Engineer: The target is flavin reductase from Catenuloplanes.

Target sequence: MNDSRITSSDAGPPGVRHIPDSAWQCARCGSEWPCESYKRTALRDYRRNRVALAMLMATYLHRFARDRPAAECVRAGARFLGWCRTRRPGRAAW

Starting minibinder sequence: MKRRRRKKLLKKFVRSFKKVIRQLKREGEPISSLDDVVFYIRALVLALKFFDVKVDDEDIDYIVKELVKEMKGFGSESDVKRIKKAFRAFLKED

Predicted structure:
């Protein structure tokens, strides 16, 4: 009952954030994971190491593909990797 | 491109891979078999392709040598051969 009252991201609760559930939806906000909050935090935390970010997301992509039919994986590259380069000055997002 | 800059980029990929492995271990994904190592090689190859980083056989030898140092128990000649074979096969996939 008390757990249903979590309404906002806190600055430091251990262990629980915008993480994927078994359906690969965000356990906190219910959106498709990676959700916007996760992506924003990840882009900030990996600002100096987008290679590590892309490797981490590729690991999640591969895990996602193992758990799902091939038809659901057609857009997985864009879903997990396509945002890892977002916000480069002077370049269109591709 | 200068050979020195390429070596620095490959070192960054190896260092980033170590960070990702440690992250996944904290999430309960220990590396306990050669199949786990091959799984992480696939994620590394996806990241290389995402950044459009071309690697030759010398680069593969370097990367695999550094990875087996990190993943104790997987440094035998037959393990290294199998890991390199998987690496090359994943590079050929679309």

Analyst: All structures and binding outcomes here are computed predictions, not measurements.

Engineer: Is this binder improved by changing Val20 to Trp, Glu27 to Asn and Arg42 to Asn?

Analyst: It appears not; predicted binding worsens sharply. In the starting design, Val20 nestles against the target's Ala52, Met55 and Leu56, Glu27 hydrogen-bonds to target Tyr60, and Arg42 lies against target His62. The variant has no reliable placement. Tryptophan may overfill the valine's space, but any of the substitutions could contribute.

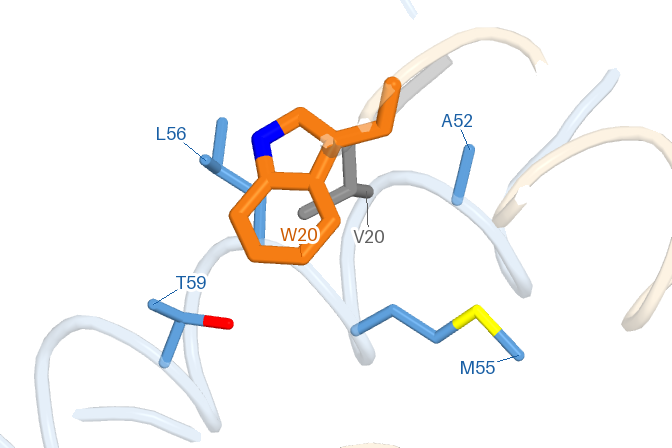
Val20 to Trp, overlaid on the earlier pose near target Ala52, Met55, Leu56 and Thr59, with the old side chain gray, the new orange and the target's residues blue. The close-ups each come from a single predicted structure, whose polar contacts are dashed; the text goes by what most predictions agree on, which may be fewer bonds.

Engineer: Could Leu24 to Met, Phe50 to Asp and Phe51 to Trp boost the binder's affinity?

Analyst: No, they are predicted to reduce it. Leu24 originally touches target Thr59, while the two phenylalanines cover a target patch including Val51, Ala54, Leu81 and Arg85. The new contacts are uncertain. Putting a charge on that largely nonpolar patch may be costly, though its effect is not isolated.

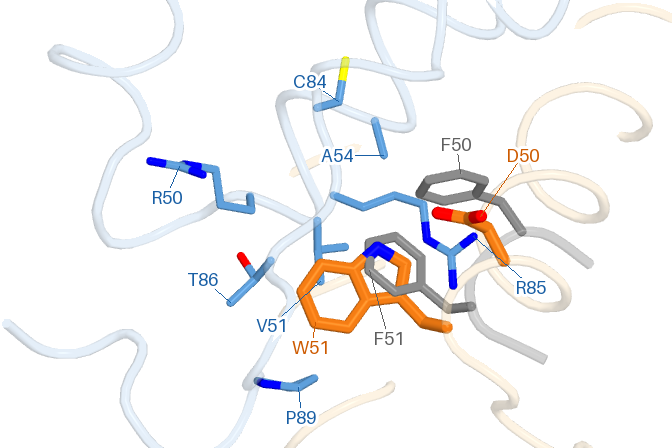
Phe51 to Trp and Phe50 to Asp, with target residues including Val51, Ala54, Cys84 and Arg85.

Engineer: Estimate whether Leu44 to Phe in the binder improves, impairs or maintains binding.

Analyst: It is expected to improve binding, and this variant becomes the working design. Both side chains reach from the binder's second helix to target Met55. The partner is unchanged, so my inference is a better fit: an aromatic ring offers a broad face to methionine's flexible, sulfur-containing side chain.

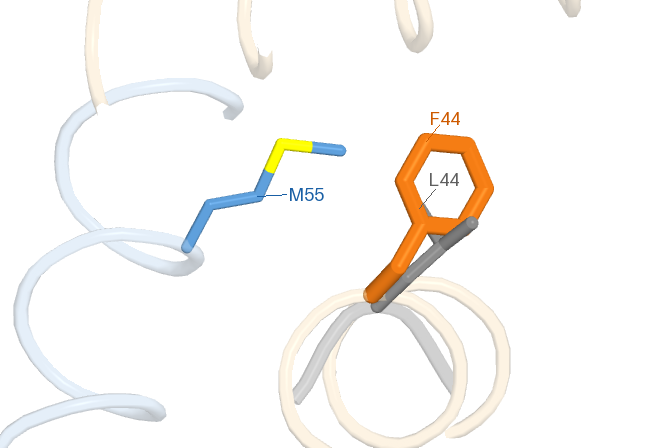
Leu44 to Phe beside target Met55.

Engineer: Tell me plainly whether Phe17 to Leu, Glu27 to Asn and Phe44 to Leu help or harm the binder.

Analyst: They harm predicted binding badly. Both phenylalanines press on target Met55 in the working design, and Glu27 bonds to target Tyr60. No dependable complex emerges for the variant. It reverses the favorable substitution at 44, and losing a second ring near the methionine may compound that.

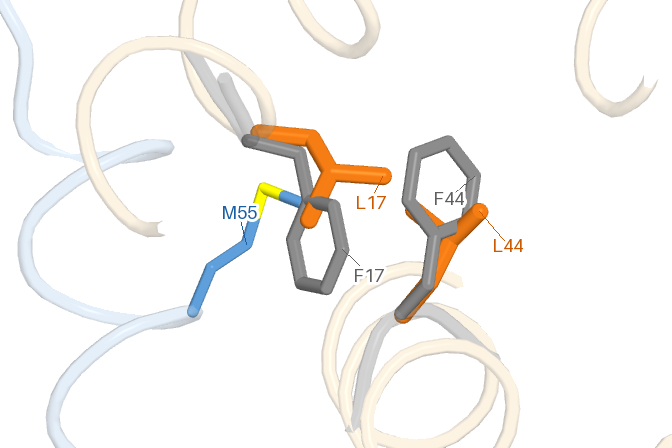
Phe17 to Leu and Phe44 to Leu around target Met55.

Engineer: Does Glu29 to Pro make this a weaker binder?

Analyst: Yes, it is predicted to be weaker. Glu29, in the binder's loop, forms a salt bridge with target Arg63. Proline has no charge and only grazes that arginine, and binder Tyr40 also loses contact with target Thr59. The missing charge pair is a plausible cause, perhaps along with a stiffer loop.

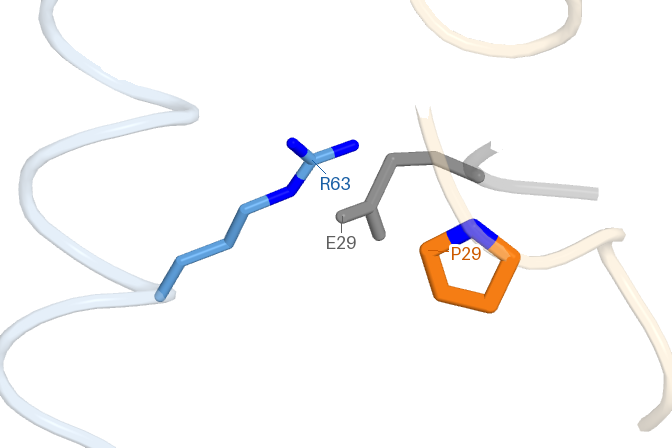
Glu29 to Pro near target Arg63, with the old binder overlaid on the new pose.

Engineer: Will Leu9 to Phe let the binder engage the target more strongly?

Analyst: No, less strongly in the prediction. Leu9, on the binder's first helix, rests against target Trp94, whereas phenylalanine finds no lasting partner. Both are hydrophobic, which suggests that leucine's shape suits this position better than a ring.

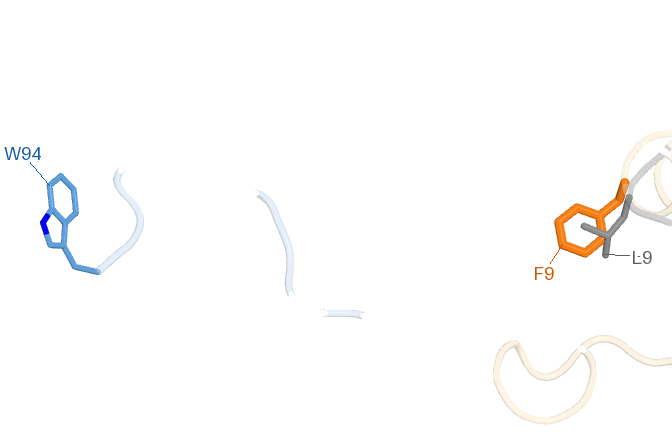
Leu9 to Phe, shown with target Trp94.

Engineer: Is the binder improved by Leu9 to Ile, Glu29 to Ser and Ala47 to Ile?

Analyst: It appears not; modelled binding is far worse. Ile9 loses target Trp94, and Ser29 holds target Arg63 by a hydrogen bond in place of the salt bridge. Ala47 touches only target Met55, while Ile47 also reaches the target's Ala54 and Ala58. Those added contacts may reflect crowding, or may simply fail to offset the losses.

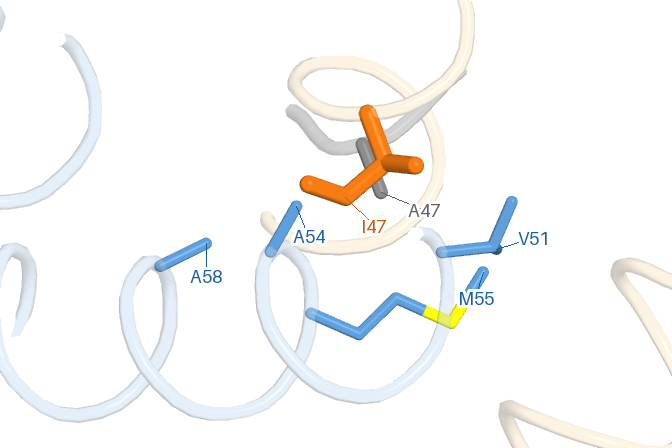
Ala47 to Ile among target Val51, Ala54, Met55 and Ala58.

Engineer: Could Leu24 to Ala boost the binder's affinity?

Analyst: No, predicted affinity drops greatly. Leucine reaches target Thr59, but alanine makes no stable contact, and binder Phe50 also comes away from target Ala54. I infer that nonpolar bulk at 24 helps seat the binder as a whole.

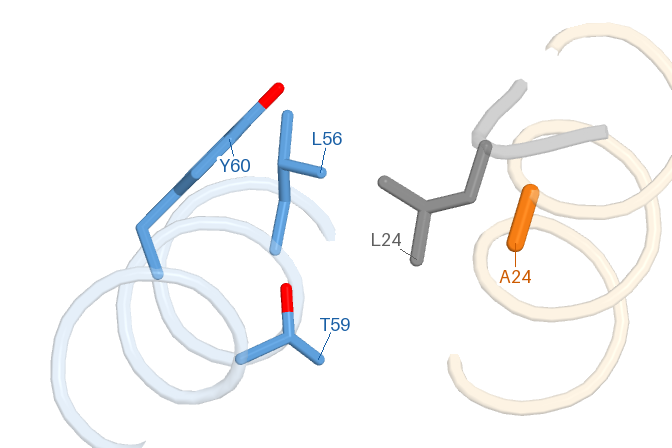
Leu24 to Ala, with target Leu56, Thr59 and Tyr60.

Engineer: Estimate how the binder fares with Phe13 to Ile, Val20 to Asn and Arg42 to His.

Analyst: Binding is expected to be much impaired. Phe13 normally meets the target's Val51, Met55 and Trp94, Val20 its Ala52, Met55 and Leu56, and Arg42 its His62. The variant cannot be placed with confidence. Burying a polar asparagine or removing the ring could each disrupt the nonpolar center, but their effects cannot be separated.

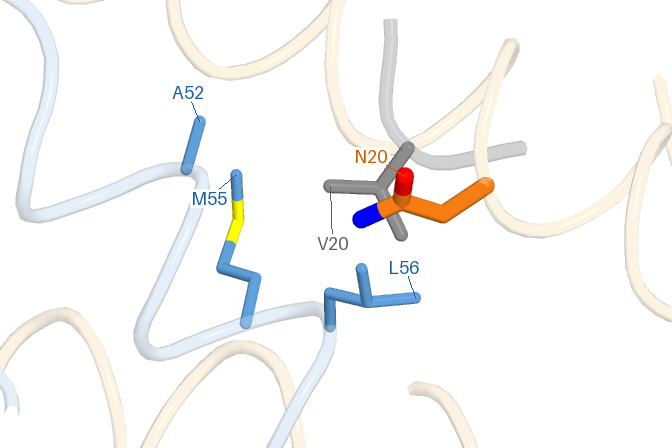
Val20 to Asn, with target Ala52, Met55 and Leu56.

Engineer: Tell me plainly whether Phe51 to Tyr helps or harms the binder.

Analyst: It harms predicted binding. Tyrosine keeps the target's Val51, Ala54 and Arg85 and adds a hydrogen bond to the backbone of target Arg50, but loses target Trp94. A hydroxyl must shed water to enter an interface, and the new bond may not repay both that cost and the lost packing.

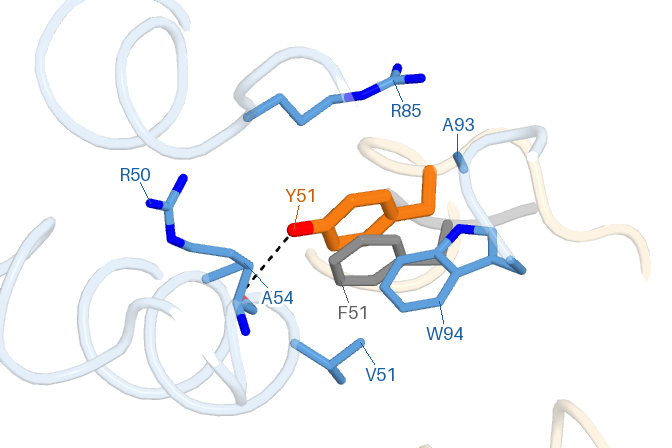
Phe51 to Tyr, with target residues including Arg50, Val51, Ala54, Arg85 and Trp94.

Engineer: Do Leu9 to Lys, Lys12 to Asp and Ala47 to Ile make this a weaker binder?

Analyst: Yes, much weaker in the prediction. The working design holds target Trp94 with Leu9 and Lys12, the lysine also bonding to its backbone, while Ala47 sits against target Met55. The variant's binding geometry is unresolved. Both variants with Ile47 so far fare badly, hinting at limited room, although the altered charges could also be responsible.

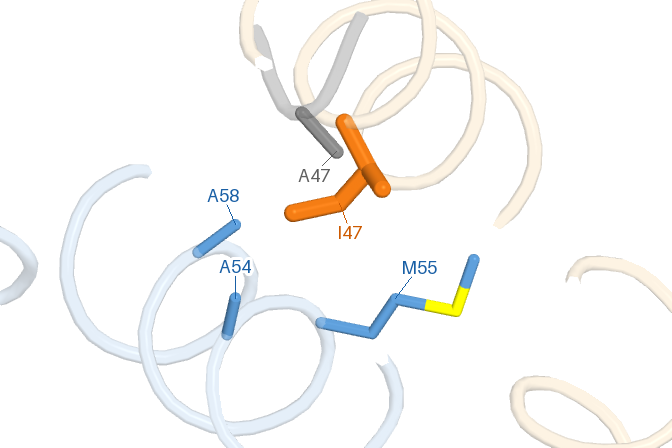
Ala47 to Ile, with target Ala54, Met55 and Ala58.

Engineer: Will Glu27 to Asp, Phe50 to Leu and Val53 to Leu let the binder engage more strongly?

Analyst: No, it is expected to engage less strongly. Asp27 keeps the charge but loses the hydrogen bond to target Tyr60, plausibly because it is shorter. Leu50 retains target Arg85, with a backbone hydrogen bond, but gives up the target's Ala54 and Leu81. Leu53 loses the valine's contact with target Trp94. Any of these losses could matter.

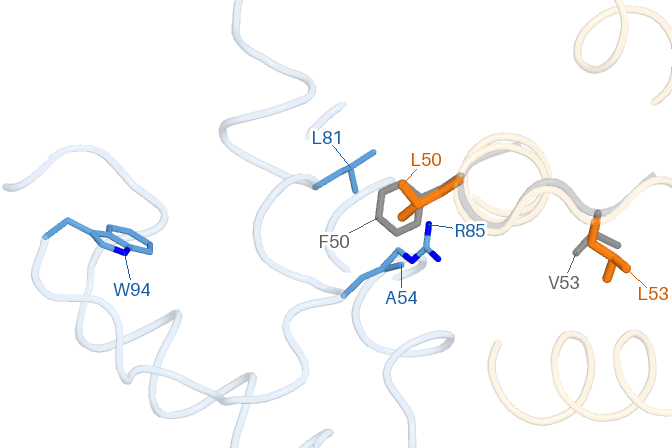
Phe50 to Leu and Val53 to Leu, with target Ala54, Leu81, Arg85 and Trp94.

Engineer: Is the binder improved by Ser16 to Trp?

Analyst: It appears not; predicted binding falls steeply. Serine hydrogen-bonds to target Asn49 and tucks against the target's Val51 and Ala52. With tryptophan, no convincing bound arrangement appears. The helices probably approach too closely here to admit such a large ring.

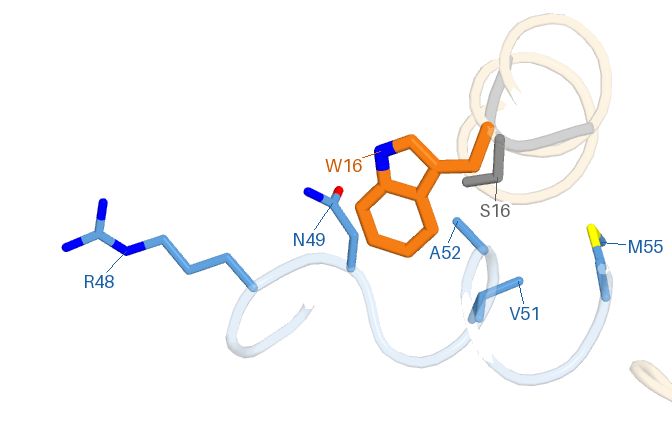
Ser16 to Trp, with target Arg48, Asn49, Val51, Ala52 and Met55.

Engineer: Could Phe50 to Met boost the binder's affinity?

Analyst: No, modelled binding stays about level. Methionine preserves the contacts with target Ala54 and Leu81 while letting go of target Arg85. A flexible nonpolar chain seems an adequate stand-in for the ring, but the working design keeps Phe50.

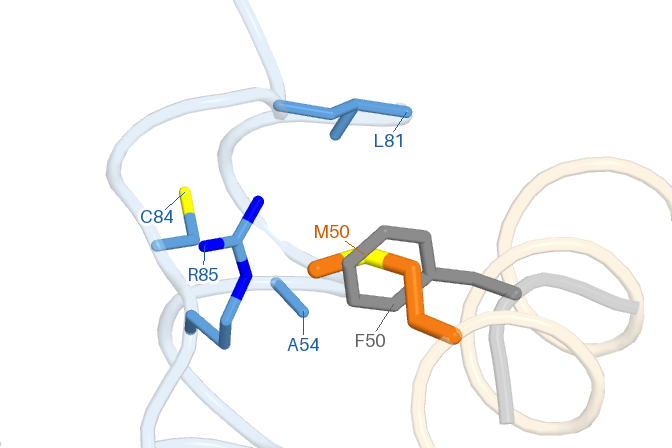
Phe50 to Met, with target Ala54, Leu81, Cys84 and Arg85.

Engineer: Estimate whether Leu9 to Tyr in the binder improves, impairs or maintains binding.

Analyst: It is predicted to impair binding. Tyrosine touches target Trp94 just as leucine does, so the contacts do not explain the drop. Together with the phenylalanine result, it suggests that rings suit this position poorly whether or not they reach the tryptophan.

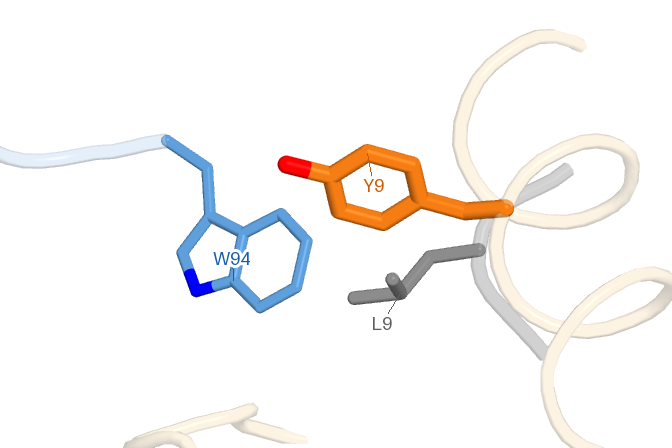
Leu9 to Tyr beside target Trp94.

Engineer: Tell me plainly whether Leu9 to Phe, Leu24 to Trp and Leu46 to Phe help or harm the binder.

Analyst: They are expected to harm binding severely. Leu9 contacts the target's Trp94, Leu24 its Thr59, and Leu46 its Ala58 and Leu81. With all three enlarged, there is no trustworthy fit. Phe9 is already unfavorable alone, and the other rings may add crowding.

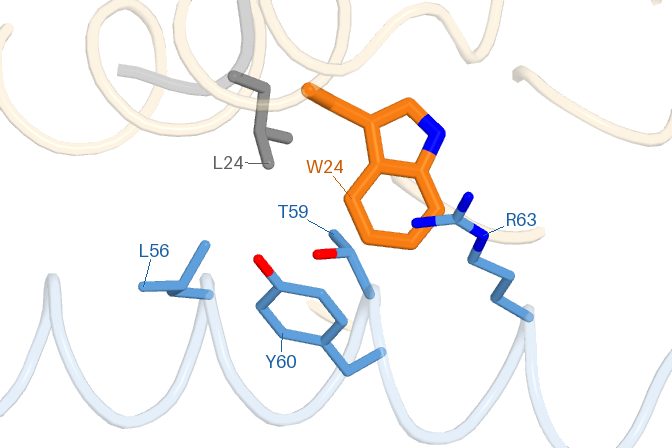
Leu24 to Trp, with target Leu56, Thr59, Tyr60 and Arg63.

Engineer: Do Glu27 to Trp, Leu46 to Met and Phe51 to Val make this a weaker binder?

Analyst: Yes, it is predicted to be far weaker. Beforehand, Glu27 bonds to the target's Tyr60, Leu46 meets its Ala58 and Leu81, and Phe51 spans its Val51, Ala54, Arg85 and Trp94. Where the variant sits is unclear. Valine may be too small to cover the ring's patch, and losing the glutamate's bond may also count.

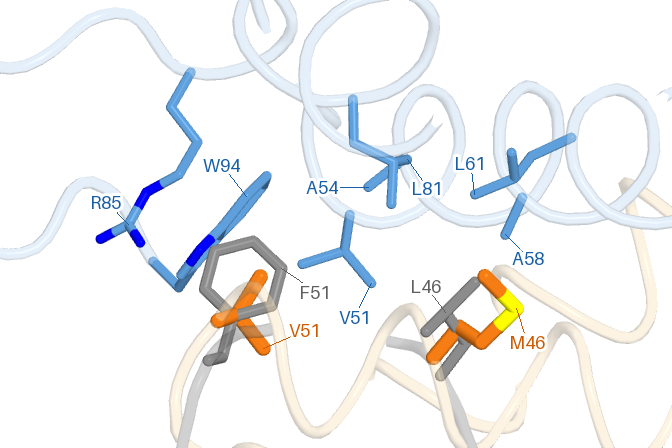
Phe51 to Val and Leu46 to Met, with target residues including Val51, Ala54, Ala58, Leu81 and Trp94.

Engineer: Will Ser16 to Ala, Lys19 to Ile and Ala43 to Gly let the binder engage more strongly?

Analyst: Yes, much more strongly by prediction, and all three join Phe44 in the working design. Ala16 gives up the hydrogen bond to target Asn49 but keeps the target's Val51 and Ala52 and adds its Met55. Binder Ile19 rests on target Ala52, where lysine only brushes target Asn49. Gly43 merely skims the surface, including target Ala58 and Thr59, which alanine contacts fully.

Elsewhere, binder Lys12 gains target Val51 and binder Gln23 gains target Leu56, while binder Leu24 leaves target Thr59. A flatter, more nonpolar face may let the helices settle closer, but no single substitution can take the credit.

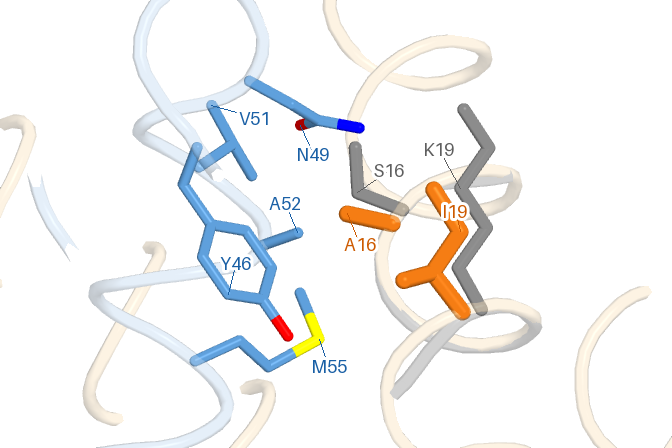
Ser16 to Ala and Lys19 to Ile, with target Tyr46, Asn49, Val51, Ala52 and Met55.

Engineer: Is the binder improved by Phe39 to Ile, Tyr40 to Ala and Phe50 to Ile?

Analyst: It appears so; predicted binding improves, and all three are kept. Ile39 retains the target's His62, Arg63 and Arg66 but loses its Thr59, which Ala40, unlike tyrosine, hardly reaches. Ile50 keeps target Leu81 and gains target Trp94, giving up the target's Ala54, Cys84 and Arg85, including a backbone hydrogen bond to that arginine.

Binder Glu27 now touches the target's Ile19 and hydrogen-bonds to its Tyr38, while the binder's own Ile19 leaves target Ala52 and binder Leu46 leaves target Leu81. Trimming the rings may allow a favorable shift in seating, though their individual effects are unknown.

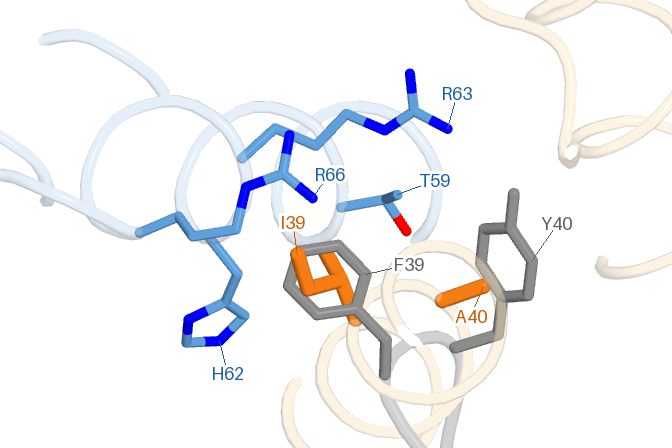
Phe39 to Ile and Tyr40 to Ala, with target Thr59, His62, Arg63 and Arg66.

Engineer: Which design comes out best overall?

Analyst: This last variant, carrying Ala16, Ile19, Ile39, Ala40, Gly43, Phe44 and Ile50. It is predicted to bind far better than the start, with a confidently modelled interface.

Final sequence: MKRRRRKKLLKKFVRAFKIVIRQLKREGEPISSLDDVVIAIRGFVLALKIFDVKVDDEDIDYIVKELVKEMKGFGSESDVKRIKKAFRAFLKED

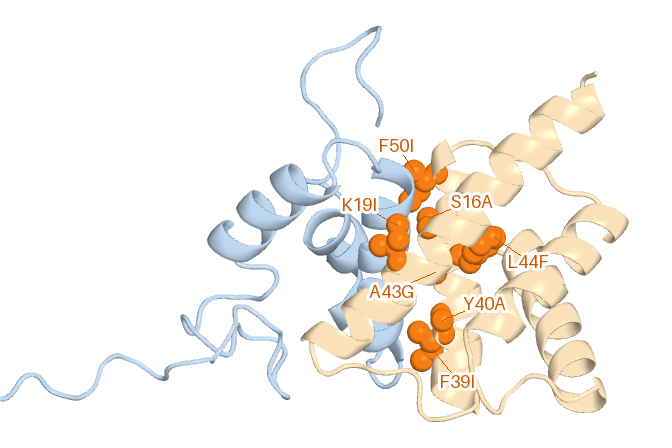
The final complex, with the target pale blue, the binder pale orange and side chains that differ from the start as orange spheres.

Engineer: What does this target want from a binder?

Analyst: The predictions favor a close nonpolar fit around target Met55 and its neighbors Val51, Ala52 and Leu56. The binder supplies rings at 13, 17 and 44, compact side chains at 16, 20 and 47, and leucine at 24. Binder Phe51 extends the patch toward target Ala54 and Trp94, while position 50 accepts nonpolar side chains without a ring. Smaller residues at binder positions 39, 40 and 43, and isoleucine at 19, are supported only in combination.

At the polar edge, they favor acids with enough reach: binder Glu27 for target Tyr38 and Tyr60, and binder Glu29 for target Arg63. Binder Asp36 also pairs with target Arg63 and Arg66, though no variant tests it.

In the binder, the predictions argue against great bulk at 16, alanine at 24, proline at 29, rings at 9 and tyrosine at 51. With less certainty, because other substitutions accompany them, they also disfavor bulky or polar residues at 20, isoleucine at 47 and aspartate at 50.